# Fitting a nanobody to a bacterial ABM domain protein

A tryptophan on one of the target's helices offers a broad aromatic surface to anything that binds there. The target is a bacterial ABM domain-containing protein, and the site around this tryptophan is made of helices, strands and neighboring loops. The binder is a nanobody. All structures here are predictions, and each change in binding is a computer model's assessment of them, not a measurement.

Target sequence: MNLYYDLLPGIDQQAYQEWAKKAIAFVMQSPGLIEFRANRNVLGSPFVRSTTVWQTLTDWANFAQSEEWEKIAAELRDSFGVNIRVEIWGPSPIVPEPLRPKK

Starting nanobody: EVKLVESGGGLVQPGGSLRLSCAASGSNIRFVVMGWYRQTPGKQRDLVADIFLQGFTIYGDSVKGRFTISRDNTKNTVYLQMNSLKPEDTAVYYCYGMSQPLKTYWGQGTQVTVSS

In silico complex, binder last:
Amino acid sequence: MNLYYDLLPGIDQQAYQEWAKKAIAFVMQSPGLIEFRANRNVLGSPFVRSTTVWQTLTDWANFAQSEEWEKIAAELRDSFGVNIRVEIWGPSPIVPEPLRPKK
Amino acid sequence: EVKLVESGGGLVQPGGSLRLSCAASGSNIRFVVMGWYRQTPGKQRDLVADIFLQGFTIYGDSVKGRFTISRDNTKNTVYLQMNSLKPEDTAVYYCYGMSQPLKTYWGQGTQVTVSS
């Protein structure tokens, strides 16, 4: 899952950091999570990209419907984020796993 | 205001079938996921089935092969065909929807009871 957003102007930066810590902690303990990454866009908007990789789509669905995640997502919508967008990507049938050059 | 409204629940004998329907009231919302979750008293909600905008489907292990989820995009409606019903399928069935950005919607629930 890729989650993209901009930060609202004038937010409490410390409250946002506490929200982010809570969100990461919940994500990292969720069944079926393989990987979490976060990135900032050096060119501007979208400013934040967060990426979670899940073992199965069912694992993602159970995470996404959970009451705790609903609260965390609501806080992002209501207090911290704007222009929020979600993408969910499955494996390519041609390239199901990452390819890396030899050596 | 968007509301999800379930219908088609009721009492059925073991081995029987039911078809649940869920329609969104309120125009203009585009659900990227629609589905069904069920709950018995004192337990967590269990995944029954989800259908994604591109037609991908997922099922809970206990219903796979017996239940079929489908979606009518022209009516903004999701259906659950439940075949070969068992007493353990007795629960309140909740319609579920997700729209961008990360906003979830729940129906009020419909009771399904499988009993002799």
């Amino acid at each position: 899952m890729n989650l993209y957003y901009d930060l609202l102007p004038g937010i409490d930066q410390q409250a946002y950091q506490e929200w982010a810590k809570k969100a990461i902690a919940f994500v990292m303990q969720s069944p079926g999570l393989i990987e979490f990454r976060a990135n900032r866009n050096v060119l501007g908007s979208p400013f934040v990209r967060s990426t979670t990789v899940w073992q199965t789509l069912t694992d993602w669905a159970n995470f996404a419907q959970s009451e705790e995640w609903e609260k965390i997502a609501a806080e992002l919508r209501d207090s911290f984020g704007v222009n929020i967008r979600v993408e969910i990507w499955g494996p390519s049938p041609i390239v199901p796993e990452p390819l890396r050059p030899k050596k | 205001e968007v509301k999800l409204v379930e219908s088609g629940g009721g009492l059925v004998q073991p081995g029987g079938s039911l078809r649940l329907s869920c329609a969104a009231s309120g125009s203009n919302i585009r659900f990227v996921v629609m589905g069904w979750y069920r709950q018995t008293p004192g337990k967590q909600r269990d995944l029954v089935a989800d259908i994604f905008l591109q037609g991908f489907t997922i099922y809970g292990d206990s219903v796979k092969g017996r239940f079929t989820i489908s979606r009518d995009n022209t009516k903004n409606t999701v259906y659950l065909q439940m075949n070969s019903l068992k007493p353990e399928d007795t629960a309140v069935y909740y319609c579920y929807g997700m729209s961008q950005p990360l906003k979830t919607y729940w129906g009020q629930g419909t009771q399904v009871t499988v009993s002799s």

Residues are numbered sequentially along each chain, without an antibody numbering scheme. At the start, the binder's Val33, Phe52 and Met98 gather around the target's Trp60, while its Tyr37, Arg45, Tyr96 and Trp106 meet the target's Gln65. The binder's CDR3 loop also reaches toward Arg77 and Val86 of the target. Each step makes one or two swaps in the running best, which is initially this design.

## 1. What does Leu102→Gln do in CDR3?

Predicted binding is sharply reduced. The binder's Leu102 nestles against the target's Leu3, Ala73 and Val86, and its backbone hydrogen-bonds to Arg77. With glutamine, the model finds no reliable placement for the binder. A polar amide is probably a poor occupant of this greasy patch, and leucine stays.

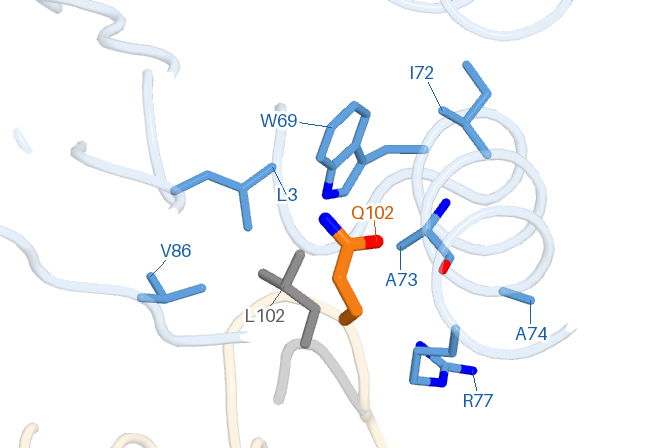
Leu102→Gln is laid onto the earlier design's pose near Leu3, Ala73, Arg77 and Val86, with the old side chain gray, the new one orange and target residues blue. Throughout, dashed lines are the polar contacts of just the one model drawn; the text goes by what most predictions agree on, which may be fewer bonds.

## 2. How does Thr104→Ala fare in the same loop?

The variant is far inferior by the score. The binder's Thr104 only grazes the target's Ala64 and Glu70, yet the alanine version cannot be docked with confidence. Such light contacts do not explain the loss, though a hydroxyl may help near the acidic Glu70 or support the loop's shape. The starting design remains the running best.

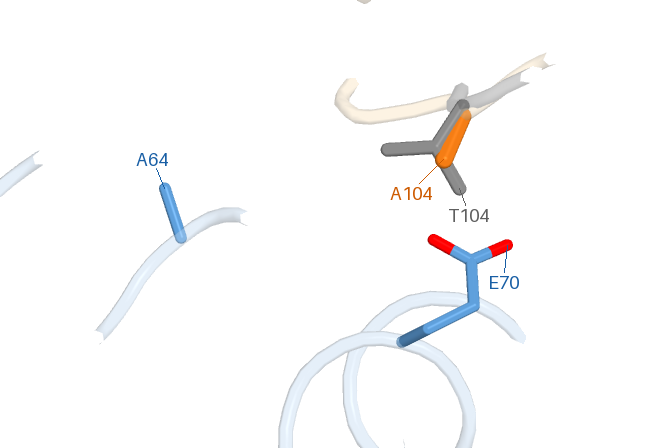
Thr104→Ala is shown beside the target's Ala64 and Glu70.

## 3. What follows from Phe52→Pro in CDR2 together with Thr104→Glu?

The pair is predicted to destabilize the complex severely, and no trustworthy pose emerges. Proline removes the ring that lies against the target's Leu57 and Trp60, and it constrains the backbone. Glutamate would bring a negative charge near the target's Glu70. Either could be responsible, and neither is kept.

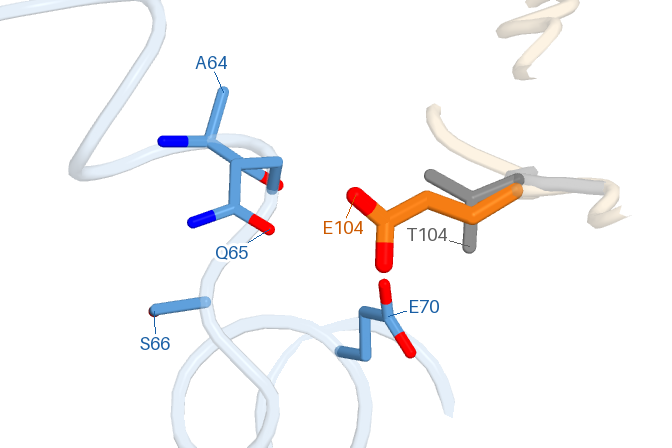
Thr104→Glu is laid onto the earlier design's pose near the target's Ala64, Gln65, Ser66 and Glu70.

## 4. What about Phe56→Thr in CDR2 with Lys103→Arg in CDR3?

Predicted binding is improved, and both swaps enter the running best. The binder's Phe56 has no lasting contact with the target, whereas threonine brushes Leu57. Arg103 rests against the target's Arg77, as lysine does, with like charges close together. Arginines can stack their flat ends despite the repulsion, which may help here. The binder's Gln100 also gains contact with the target's Arg85. Since the swaps arrive together, neither can take the credit alone.

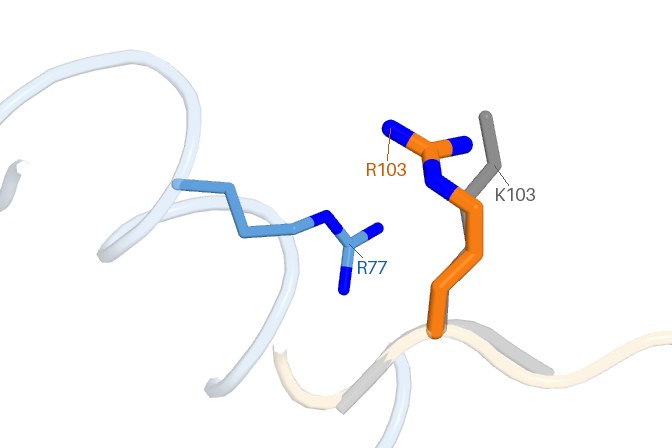
Lys103→Arg is shown next to the target's Arg77.

## 5. Does Met98→Leu in CDR3 make a difference?

Predicted binding is essentially unchanged. Methionine and leucine both lean on the target's Trp60, which suggests that either nonpolar side chain can cover the ring. The running best keeps Met98.

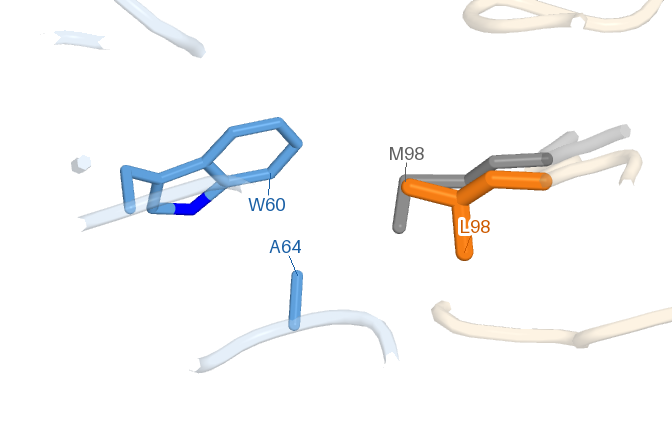
Met98→Leu is shown with the target's Trp60 and Ala64.

## 6. How does CDR3 respond to Pro101→Thr?

The swap is computed to be favorable and joins the running best. Proline sits against the target's Ile84, while threonine only skims Ile84 and Arg77. Next door, the binder's Gln100 gives up its packing and its earlier hydrogen bond with the target's Val86, and forms a backbone-to-backbone bond with that residue instead. Removing proline's rigid ring may let the loop align better with the target's strand.

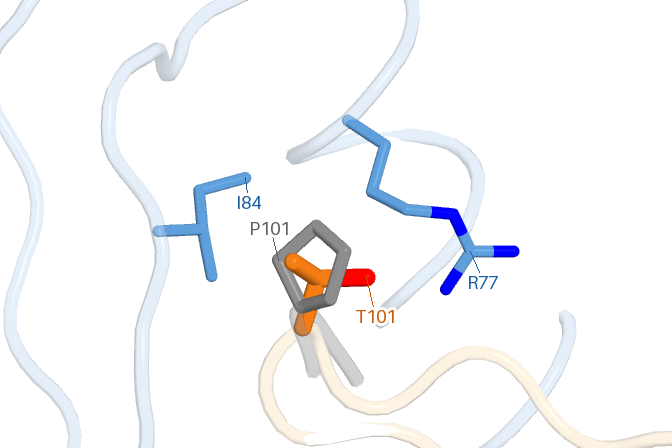
Pro101→Thr is shown near the target's Arg77 and Ile84.

## 7. What happens with Gln100→Phe and Arg103→Lys?

Predicted binding is greatly reduced, so both swaps are dropped. Phe100 keeps the backbone bond to the target's Val86 but loses glutamine's contact with Arg85, and Lys103 still touches Arg77. The target's Glu70, which hydrogen-bonds to the binder's Thr104 in the running best, pairs with Trp106 instead. The binder's Ile58 also gains contact with the target's Thr58. A bulky ring may suit position 100 poorly, but its effect cannot be separated from the return to lysine.

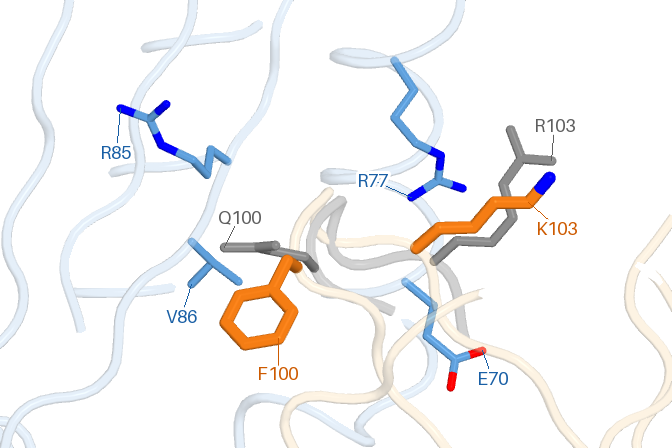
Gln100→Phe and Arg103→Lys are shown with the target's Glu70, Arg77, Arg85 and Val86.

## 8. Where does Met98→Asp lead?

This swap is computed to be strongly unfavorable, and methionine stays. Aspartate gains a hydrogen bond to the target's Gln65 but abandons Trp60, and Glu70 again switches from the binder's Thr104 to Trp106. Since leucine is tolerated here, the likely cost is replacing the tryptophan's nonpolar cover with a short, charged group.

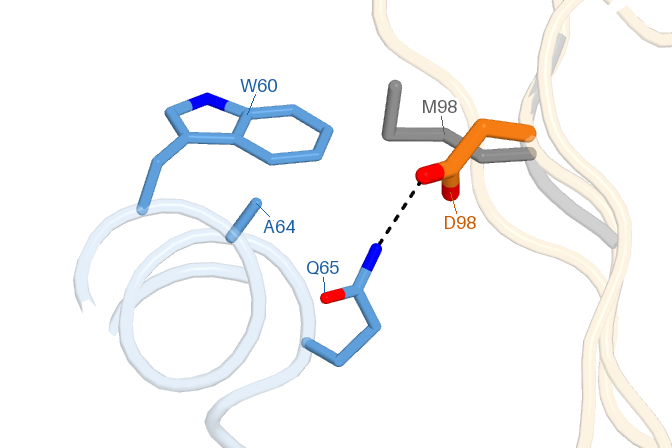
Met98→Asp is shown among the target's Trp60, Ala64 and Gln65.

## 9. What is the effect of Thr104→Ser?

The score stays about level, and threonine is retained. Serine touches the target's Glu70 without making threonine's hydrogen bond, and the binder's Trp106 bonds to Glu70 instead. That particular threonine bond therefore looks replaceable. Set beside the alanine result, which comes from an earlier design, this hints that a small polar side chain suits the position.

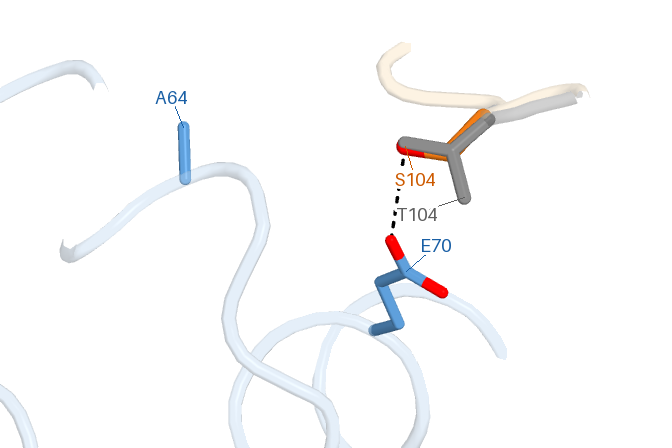
Thr104→Ser is shown beside the target's Ala64 and Glu70.

## 10. How does Gln100→Ile compare?

It is far inferior by the score and is discarded. Isoleucine preserves both the contact with the target's Arg85 and the backbone bond to Val86. Elsewhere, the binder's Arg103 loses its packing against Arg77, and Trp106 gains a bond to Glu70. The contacts do not readily explain so large a drop, though a branched, greasy side chain may fit badly beside the charged Arg85.

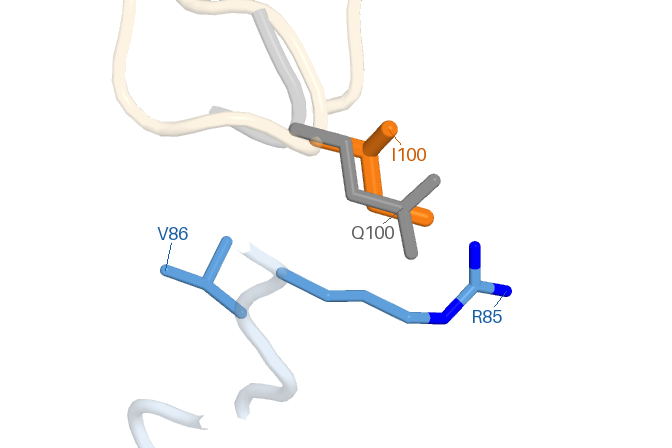
Gln100→Ile is shown with the target's Arg85 and Val86.

## 11. What does Tyr96→Thr do at the base of CDR3?

Predicted binding is reduced, and tyrosine stays. Its ring lies against the target's Gln65, whereas threonine offers that residue a hydrogen bond. The binder's Trp106 loses touch with Gln65, and Thr104 trades its bond to Glu70 for contact with Gln65. Aromatic cover around this glutamine seems to be worth more than the new polar link.

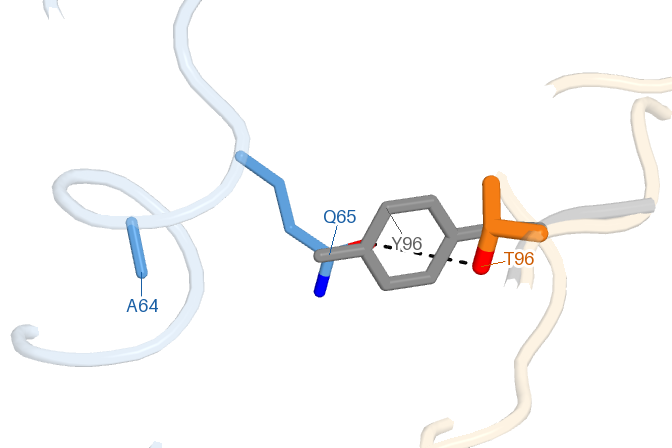
Tyr96→Thr is shown near the target's Ala64 and Gln65.

## 12. What comes of Val32→Ile in CDR1 with Gln100→Glu?

Predicted binding holds about steady, and neither swap is adopted. Ile32 just reaches the target's Val86, where valine has no regular contact. Glu100 only brushes Ile84, Arg85 and Val86, without glutamine's backbone bond, while the binder's Met98 gains contact with Ala64. A negative charge near Arg85 might offset the looser fit, although the paired swaps leave this uncertain.

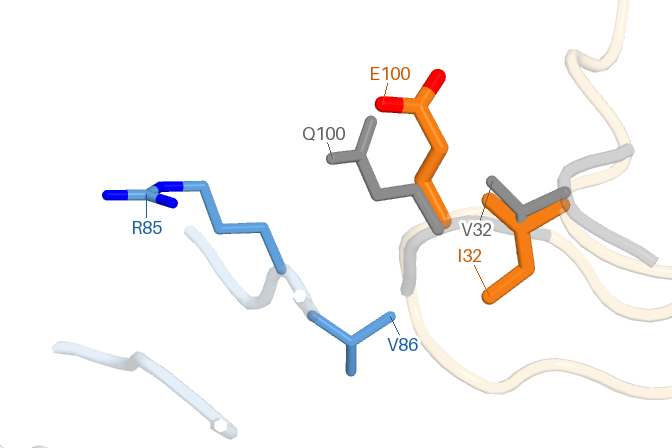
Gln100→Glu and Val32→Ile are shown with the target's Arg85 and Val86.

## 13. Do Arg30→Ile in CDR1 and Ser99→Ile in CDR3 matter?

The pair is computed to be roughly neutral, and the running best stands. Neither position keeps up a contact with the target, before or after. The binder does gain contacts elsewhere, including Leu47 with the target's Thr58 and Gln100 with the backbone of Val86, but they bring no predicted benefit.

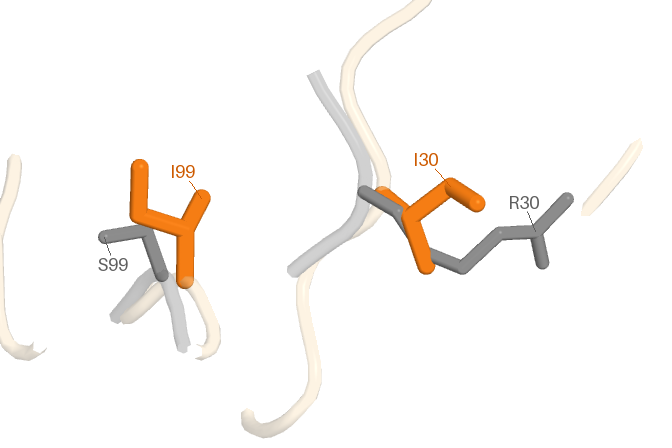
Ser99→Ile and Arg30→Ile are shown, with no target residue close enough to draw.

## 14. How do Val32→Ile and Thr104→Ser behave together?

The variant is about equal by the score and is set aside. Ile32 again grazes the target's Val86, and the binder's Met98 again reaches Ala64. Ser104 rests against Glu70 while Trp106 supplies the hydrogen bond, just as in step 9.

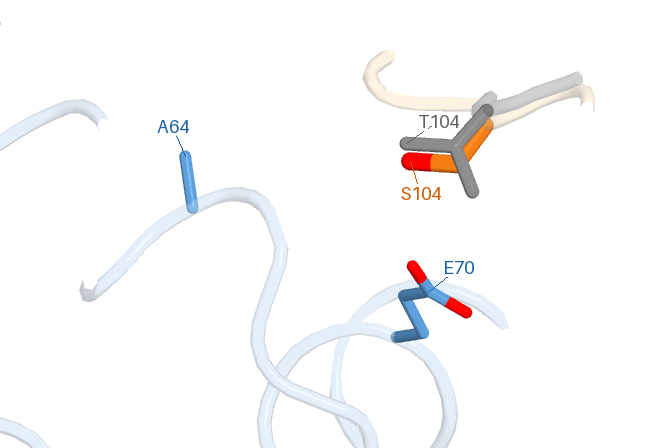
Thr104→Ser is shown with the target's Ala64 and Glu70.

## 15. And Val32→Ile on its own?

Predicted binding is effectively unchanged, so valine remains. Besides the light touch on the target's Val86, the binder's Met98 meets Ala64, and Thr101 contacts Ile84 and bonds through its backbone to Arg77. More contacts evidently need not mean a better score. This result also suggests that Glu100 is tolerated in step 12, rather than rescued by its partner swap.

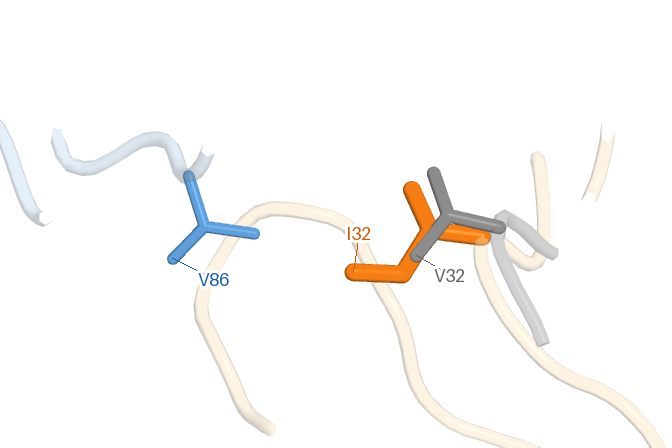
Val32→Ile is shown near the target's Val86.

## 16. What does Phe52→Val change in CDR2?

It is predicted to destabilize the complex greatly, and phenylalanine stays. The ring spans the target's Leu57 and Trp60, while valine holds contact with neither. New contacts from the binder's Ile58, Leu102 and Thr104 do not make up the difference. Being nonpolar is apparently not enough here, and the side chain probably needs the reach and flat face of a ring.

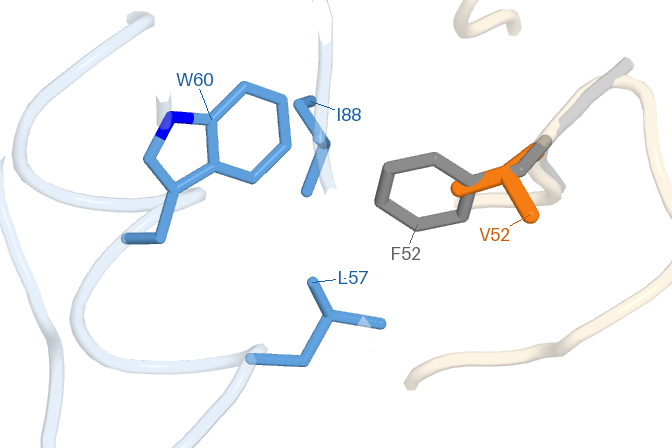
Phe52→Val is shown with the target's Leu57, Trp60 and Ile88.

## 17. What results from Asn28→Thr in CDR1 with Thr104→Ser?

Predicted binding stays much the same, and neither swap is carried forward. The binder's position 28 has no sustained contact with the target in either form. Ser104 once more touches the target's Glu70 and leaves the hydrogen bond to Trp106.

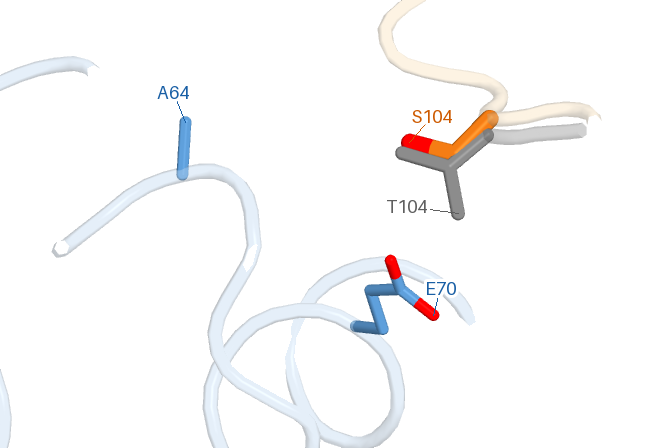
Thr104→Ser is shown alongside the target's Ala64 and Glu70.

## What does this target want from a binder?

The best design overall comes from step 6 and carries Phe56→Thr, Pro101→Thr and Lys103→Arg. It is superior to the start by the score, and its predicted interface is moderately confident.

Final nanobody: EVKLVESGGGLVQPGGSLRLSCAASGSNIRFVVMGWYRQTPGKQRDLVADIFLQGTTIYGDSVKGRFTISRDNTKNTVYLQMNSLKPEDTAVYYCYGMSQTLRTYWGQGTQVTVSS

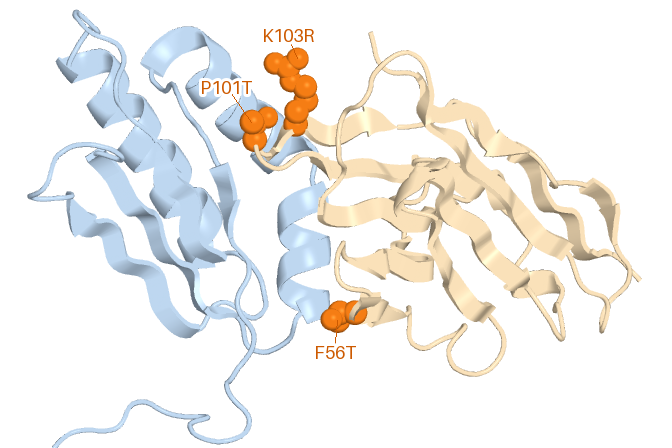
The whole final complex is shown with the target pale blue, the binder pale orange and the side chains that differ from the start as orange spheres.

The predictions favor nonpolar cover for the target's Leu57 and Trp60, with phenylalanine at binder position 52 and methionine or leucine at 98, flanked by Val33 and Ile58. They favor the binder's Tyr96 against the target's Gln65, alongside Tyr37 and Trp106. They also favor the binder's Leu102 in the patch formed by the target's Leu3, Ala73 and Val86.

Elsewhere in CDR3, the model prefers polar side chains: glutamine, or possibly glutamate, at 100 beside the target's Arg85, threonine over proline at 101, and threonine or serine at 104 near Glu70. The best design also has Arg103 and Thr56, although their separate contributions are unresolved.

The predictions argue against shrinking the binder's rings at 52 and 96, putting aspartate at 98 or glutamine at 102, and using isoleucine at 100 or alanine at 104. Trading a well-seated nonpolar contact for a new hydrogen bond is computed to be a poor bargain at both 96 and 98.